# Reading a minibinder's interface with an M48 family metallopeptidase

Target, an M48 family metallopeptidase from Gammaproteobacteria (possibly a single domain of it): MSDWYKQKAFEVFSKRLDQLLSTAPWIKECPSINLRAMRSRWGSCAVNGKITLNTHLIKAPIACIDYVILHELCHHFEHNHSDKFYRLLNQVSPNWKQVKQYLDKAANLYLMT

Starting design, a 63-residue minibinder: MSGAQGELYKRIYKKSPRLGNRFLSLYRRLMDADYDPGLLSEKEKEAVWNQMDEVVDEADAIQ

Co-folded model of the target and the binder:
Amino acid sequence: MSDWYKQKAFEVFSKRLDQLLSTAPWIKECPSINLRAMRSRWGSCAVNGKITLNTHLIKAPIACIDYVILHELCHHFEHNHSDKFYRLLNQVSPNWKQVKQYLDKAANLYLMT
Amino acid sequence: MSGAQGELYKRIYKKSPRLGNRFLSLYRRLMDADYDPGLLSEKEKEAVWNQMDEVVDEADAIQ
């Protein structure tokens, strides 16, 4: 993975996060972003609120980037994938099921050769 | 098994049933922990994810 990909991904993801914070009123402080080239997931949210995003997500359409960011922001509200989590996700990302379906198939393309 | 991990599992298993079964076993521990919050610590969950990444790396190395 070239340093250019990582630098570009950080710029894009940070910009999207900043723009999406207005839709996430439960977020009191802009979370920090960490980038990793992961092989089995698109993102995660640590207990301290730090969001890790897969560097490979830069290859996906903006709607997919937004969905993963919103998914991790929902974990600031609800750590588990409970009914509460999905109710919140539905509110902020109403068509997330279609986007998730695309990303699930893209895992074979972007995360494994 | 469903989602992104389900898609990865199918490809891994096709290359190596052993690696596929290992990937599935690791992911099942994470799913169980999602339904039972005390089952794995945050460090243990991260270790399982890292091991899943290693399985994918190993599967990719198969010609």
């Amino acid at each position: 993975m070239s340093d250019w990909y990582k630098q570009k991904a950080f710029e894009v993801f940070s910009k999207r996060l900043d723009q999406l914070l207005s839709t996430a009123p439960w977020i009191k402080e802009c979370p920090s972003i960490n980038l990793r080239a992961m092989r089995s997931r698109w993102g995660s949210c640590a207990v301290n609120g730090k969001i890790t995003l897969n560097t490979h997500l830069i290859k996906a359409p903006i709607a997919c980037i937004d969905y993963v960011i919103l998914h991790e922001l929902c974990h600031h509200f609800e750590h588990n994938h409970s009914d509460k989590f999905y109710r919140l996700l539905n509110q902020v990302s109403p068509n997330w099921k279609q986007v998730k379906q695309y990303l699930d198939k893209a895992a074979n393309l972007y995360l494994m050769t | 098994m469903s989602g992104a991990q389900g898609e990865l599992y199918k490809r891994i298993y096709k290359k190596s049933p052993r690696l596929g079964n290992r990937f599935l076993s690791l992911y099942r521990r994470l799913m169980d922990a999602d339904y039972d919050p005390g089952l794995l610590s945050e460090k243990e969950k991260e270790a399982v994810w890292n091991q899943m990444d290693e399985v994918v790396d190993e599967a990719d190395a198969i010609q």

The site on the target centers on the stretch from R36 to W42, which is mostly loop and rich in arginine. On one side lie the helical residues D104, A107 and N108, with M112 just beyond them, and on the other lie V47, N80 and H81. The binder has three helices. Helix 1 faces the target's D104 to M112 region and reaches S40, helix 3 runs along the arginines, and helix 2 touches S40 and H81.

All structures here are models, and every gain, loss or tie in binding comes from computation rather than measurement. Each trial mutates the binder and compares it with the parent, the best design up to that point.

## Trial 1: E7R + D34E

What happens when E7R reverses a charge in helix 1 and D34E lengthens an acidic side chain in helix 2?

Result: Predicted affinity decreases. In the parent, E7 rests against the target's D104 and hydrogen bonds to N108, while D34 contacts and hydrogen bonds to H81. The variant has no reliable modelled pose, so what the new side chains do is unknown, and either could be responsible. The starting design remains the parent.

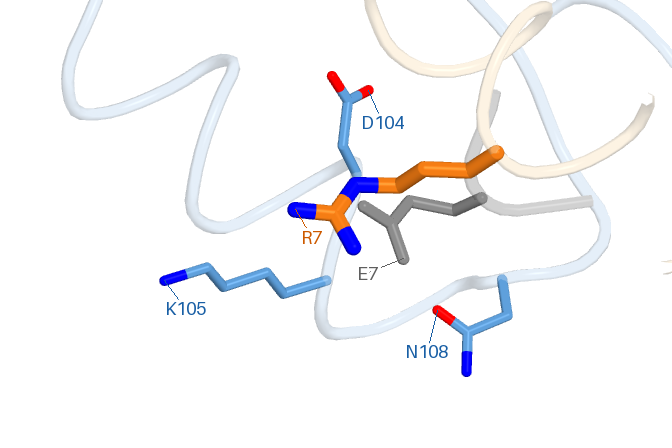
Binder mutation E7R near D104, K105 and N108, with the old side chain in gray, the new one in orange and target residues in blue. Each close-up shows one of several predicted models, with close polar atoms joined by dashes; the discussion ignores those that don't recur across predictions.

## Trial 2: A4M + N50D

How does the design fare with a longer hydrophobic side chain in helix 1, A4M, and an added negative charge in helix 3, N50D?

Result: It is predicted to bind better. A4 offers only a backbone hydrogen bond to the target's D104. M4 keeps that bond and also packs against S40, R41, W42, D104 and A107, so its flexible side chain appears to fill space between the target's loop and helix. At binder position 50, a hydrogen bond to the target's R36 becomes a salt bridge.

Both changes make chemical sense, but their shares of the gain cannot be separated. Both are carried forward in the new parent.

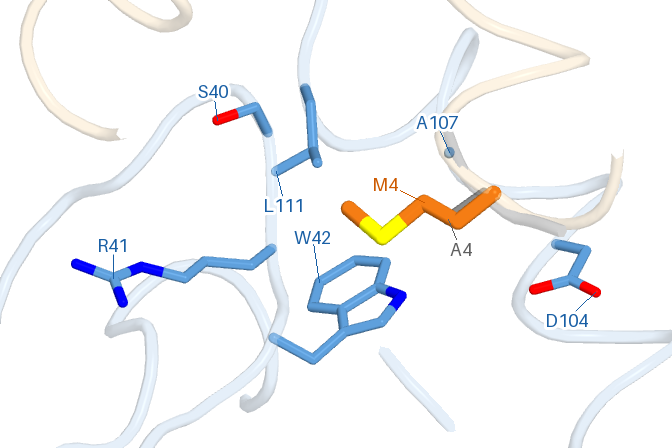
Binder mutation A4M among target residues S40, R41, W42, D104, A107 and L111.

## Trial 3: M4Q + W49E

What follows from making helix 1 more polar with M4Q while W49E replaces an aromatic ring in helix 3 with an acid?

Result: Predicted affinity decreases sharply, and the parent stays. The parent's M4 and W49 both lie against the target's S40 and R41, and the variant cannot be placed with confidence. Glutamate might seem a natural partner for an arginine-rich loop, but it lacks the broad surface of tryptophan. Losing nonpolar packing at both positions is a plausible cause.

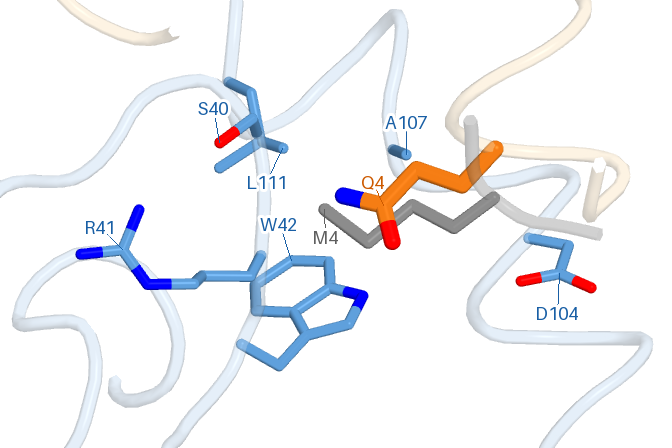
Binder mutation M4Q beside target residues S40, R41, W42, D104 and A107.

## Trial 4: K14R

Does exchanging one basic residue for another in helix 1, K14R, matter?

Result: Predicted affinity is essentially unchanged. Neither lysine nor arginine makes a lasting contact with the target from this position, and the charge is the same, so little effect would be expected. The parent keeps K14.

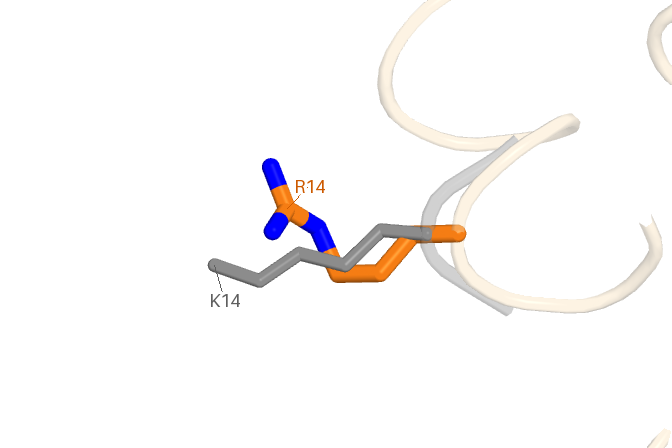
Binder mutation K14R, with no target residue near enough to be drawn.

## Trial 5: D57N

What is the effect of D57N, which removes a negative charge from helix 3?

Result: The variant is predicted to bind about as well as the parent. D57 packs against the target's R39 and forms a salt bridge with it, whereas N57 makes a hydrogen bond to it. The binder's D60 also loses a hydrogen bond to the target's T113. The charge at 57 seems dispensable, perhaps because D60 still pairs with R39. The mutation is not adopted.

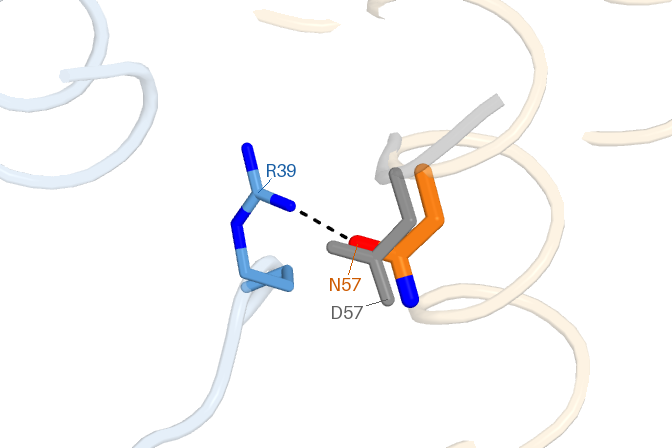
Binder mutation D57N next to the target's R39.

## Trial 6: L8A + F23H

How does binding respond to a smaller side chain in helix 1, L8A, together with a more polar ring in helix 2, F23H?

Result: The design is predicted to bind worse. The parent's L8 packs against the target's S40, A107, N108 and M112, and F23 also touches S40. Neither replacement keeps a steady contact, and the binder's R11 loses its packing on M112. The binder's D34 gains a hydrogen bond to H81, but this apparently cannot make up for the thinner hydrophobic cover around S40. The parent is retained.

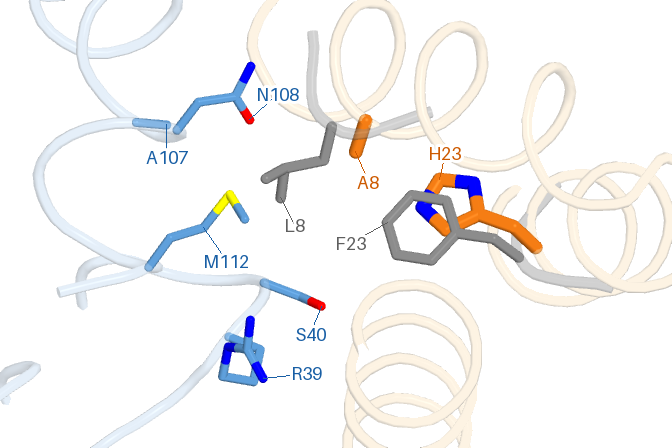
Binder mutations L8A + F23H with target residues R39, S40, A107, N108 and M112.

## Trial 7: M4Q + D50N

What do two amide side chains do, M4Q in helix 1 and D50N in helix 3?

Result: A large decrease in predicted affinity follows. Q4 keeps most of methionine's contacts but no longer reaches the target's S40, and it puts a polar group in a place likely to suit a nonpolar one. N50 reduces the salt bridge with R36 to a hydrogen bond. Elsewhere, the binder's L8 loses M112, and its R11 comes near the target's similarly charged R39.

Because both positions from trial 2 change again, their contributions remain entangled. The parent keeps M4 and D50.

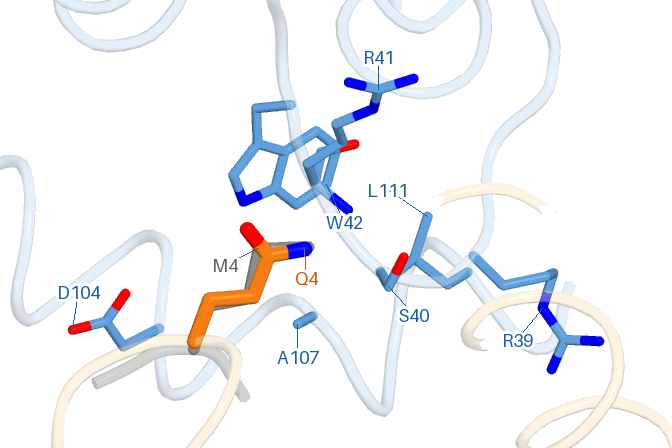
Binder mutation M4Q with target residues R39, S40, R41, W42, D104 and A107.

## Trial 8: M4W + E7R

How does helix 1 respond to a bulky ring, M4W, combined with the charge reversal E7R?

Result: The variant is predicted to bind far worse and is dropped. Modelling finds no dependable arrangement for the complex. A rigid tryptophan may not fit where methionine lies between the target's W42 and A107, but E7R also removes the glutamate that rests on D104, so size alone cannot be blamed.

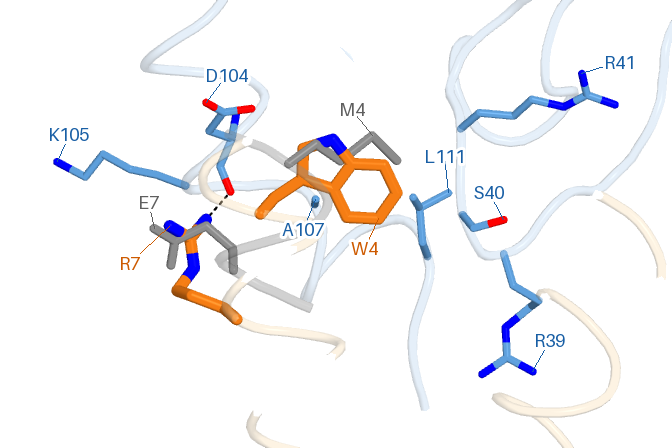
Binder mutations M4W + E7R near target residues S40, R41, D104, K105 and A107.

## Trial 9: E7R + L8S

What happens when E7R is paired with a small polar neighbor in helix 1, L8S?

Result: Predicted affinity decreases, leaving the parent in place. R7 still packs against the target's D104 but forms no salt bridge with it. It also touches the positively charged K105, and the backbone hydrogen bond to N108 is gone.

S8 makes none of leucine's contacts, and the binder's R11 loses its packing on M112 and its hydrogen bonds to the backbone of N108 and T113. As in trial 6, a small residue at position 8 accompanies a looser helix 1, though again it is not the only mutation.

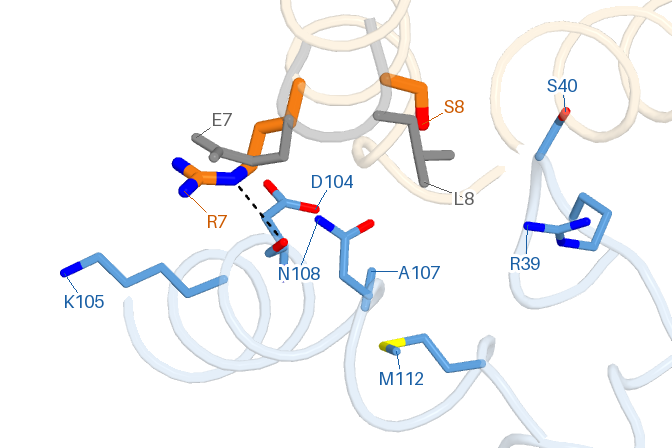
Binder mutations E7R + L8S with target residues S40, D104, K105, A107, N108 and M112.

## Trial 10: M4H + W49Q

What comes of placing histidine in helix 1, M4H, and glutamine in helix 3, W49Q?

Result: Binding is predicted to be much worse, and neither mutation is kept. No trustworthy pose emerges. As in trial 3, two side chains that cover the target's S40 and R41 become more polar. This time no acid is introduced, which suggests that lost packing is the shared problem.

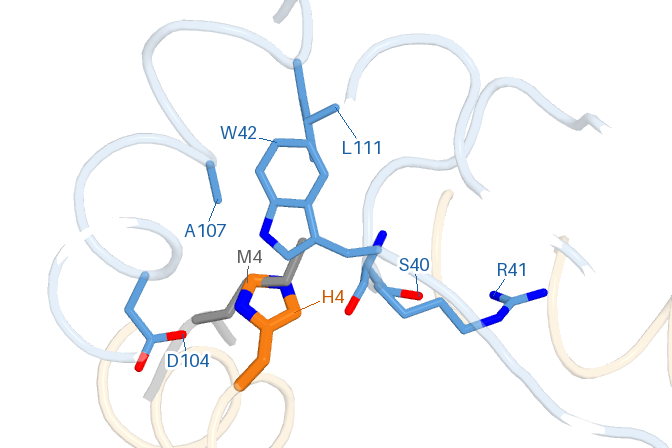
Binder mutation M4H among target residues S40, R41, W42, D104 and A107.

## Trial 11: D34S + D53Q

What is the outcome of replacing two aspartates, with D34S in helix 2 and D53Q in helix 3?

Result: Predicted affinity decreases steeply, so the parent stands. Its D34 only grazes the target's N80 and H81. D53 is far more engaged, packing on M38 and R39 and hydrogen bonding to the backbone of R39 and S40 and to the S40 side chain.

A short carboxylate suits such a cluster of hydrogen bond donors, and the longer, neutral glutamine may not match it. D53Q is therefore the likelier cause, although the variant's pose is too uncertain to check this.

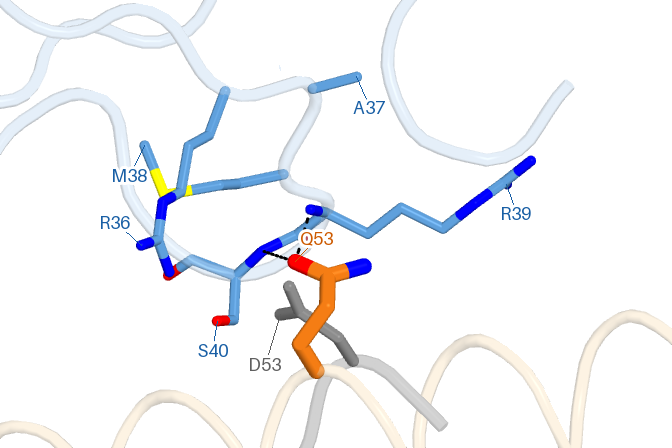
Binder mutation D53Q beside target residues R36, A37, M38, R39 and S40.

## Trial 12: Q5N + M52K

How does the design do with a shorter amide in helix 1, Q5N, and a positive charge in helix 3, M52K?

Result: It is predicted to bind worse. Q5 hydrogen bonds to the backbone of the target's S40, while N5, one methylene shorter, only brushes that residue. K52 gains a hydrogen bond to S40, which M52 hardly contacts, but it brings positive charge toward an arginine-rich loop. The binder's L8 also loses A107 and M112. The new bond seems insufficient to offset these changes, and the parent stays.

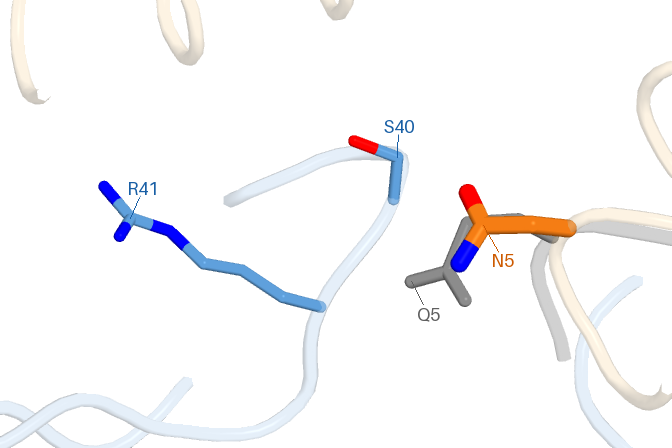
Binder mutation Q5N near the target's S40 and R41.

## Trial 13: L8Q + D53L

What if L8Q makes a position in helix 1 polar while D53L makes one in helix 3 hydrophobic?

Result: The variant is predicted to bind far worse and is set aside. Its placement on the target is uncertain. Leucine's side chain cannot make the hydrogen bonds that D53 forms with the target's R39 and S40, and glutamine is a more polar partner for A107 and M112 than L8 is. Either mismatch could account for the loss.

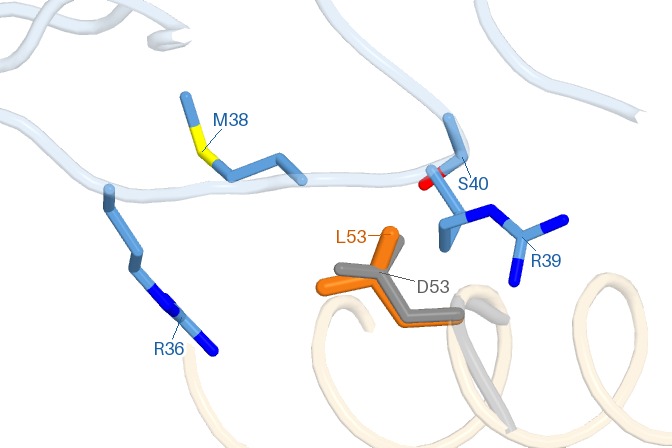
Binder mutation D53L, overlaid on the parent's pose, with target residues R36, M38, R39 and S40.

## Trial 14: G3L + E42D

What results from adding a side chain in the loop before helix 1, G3L, and shortening an acid in helix 3, E42D?

Result: Predicted affinity decreases greatly. L3 packs against the target's Q101 and D104, where glycine makes only glancing contact with K100 and D104. D42 keeps the packing on V47 and adds a hydrogen bond to its backbone.

These local gains do not explain the outcome. The cost may lie elsewhere: the binder's L8 loses A107 and M112, E7 loses its bond to N108, and R11 approaches the target's R39. The parent is unchanged.

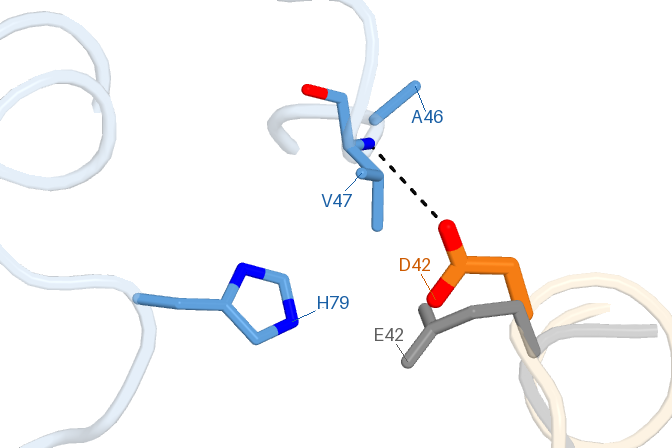
Binder mutation E42D with target residues A46, V47 and H79.

## Trial 15: K14R + Y35P

What happens when K14R in helix 1 is combined with Y35P in the loop after helix 2?

Result: Predicted affinity increases. R14 still makes no steady contact, and K14R alone was neutral on this same parent in trial 4, which points to Y35P. Y35 has no lasting contact with the target, and P35 only skims N80. However, the binder's neighboring D34 now packs on N80 and hydrogen bonds to both the backbone and side chain of H81.

Proline restricts the backbone and may hold D34 in a useful position. A D34 bond to H81 is not enough by itself, since one also appears in trials 6 and 14. Both mutations pass into the new parent.

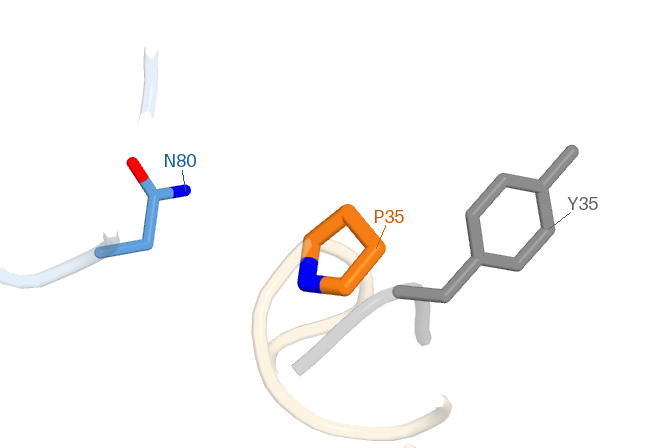
Binder mutation Y35P next to the target's N80.

## Trial 16: L8I

Does swapping leucine for its isomer in helix 1, L8I, make a difference?

Result: The design is predicted to bind better, and L8I is kept. In the current parent, L8 packs only against the target's S40, and I8 does the same, so the contacts do not explain the gain. Isoleucine preserves the size and hydrophobicity that alanine, serine and glutamine do not match, and its different branching may fit slightly more closely.

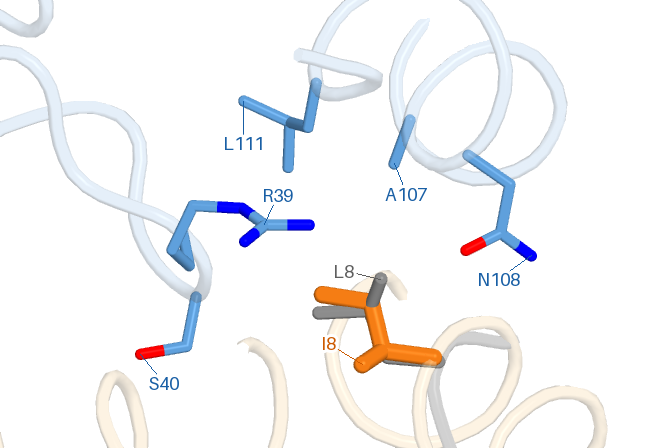
Binder mutation L8I with target residues R39, S40, A107, N108 and L111.

## The final design

The best design overall comes from trial 16 and carries A4M + L8I + K14R + Y35P + N50D. It is predicted to bind far better than the starting design, and its interface is modelled with confidence.

Final sequence: MSGMQGEIYKRIYRKSPRLGNRFLSLYRRLMDADPDPGLLSEKEKEAVWDQMDEVVDEADAIQ

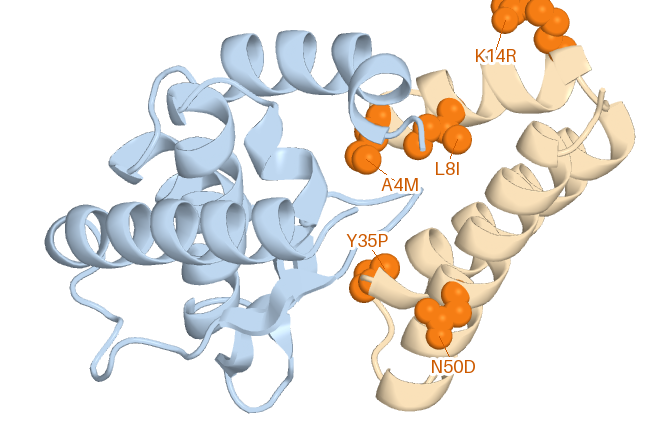
The whole final complex, with the target in pale blue, the binder in pale orange and side chains that differ from the start as orange spheres.

## What this target wants from a binder

The predictions favor hydrophobic cover around the target's S40. The binder's M4 reaches from that loop to D104 and A107, while I8, F23, W49 and M52 close around S40. Position 4 appears to suit a long, flexible, nonpolar side chain, position 8 a branched hydrophobic one, and position 49 a large aromatic ring.

They also favor well-placed polar groups along the same stretch of the target. The binder's D53 and Q5 hydrogen bond to the loop backbone, E46 pairs with R36 and R41, and D50 pairs with R36. D57 and D60 face R39, although asparagine does about as well at 57. At the edge of the site, the predictions favor P35, which may steady D34 against the target's N80 and H81.

The models argue against polar or very bulky residues at binder position 4, small or polar ones at 8, arginine at 7, and replacing W49 or D53. Those substitutions all came in pairs, so each warning is an inference rather than an isolated effect. Added contacts alone are a poor guide, because the predictions favor designs that keep both the packing and the hydrogen bonds around the target's S40 loop.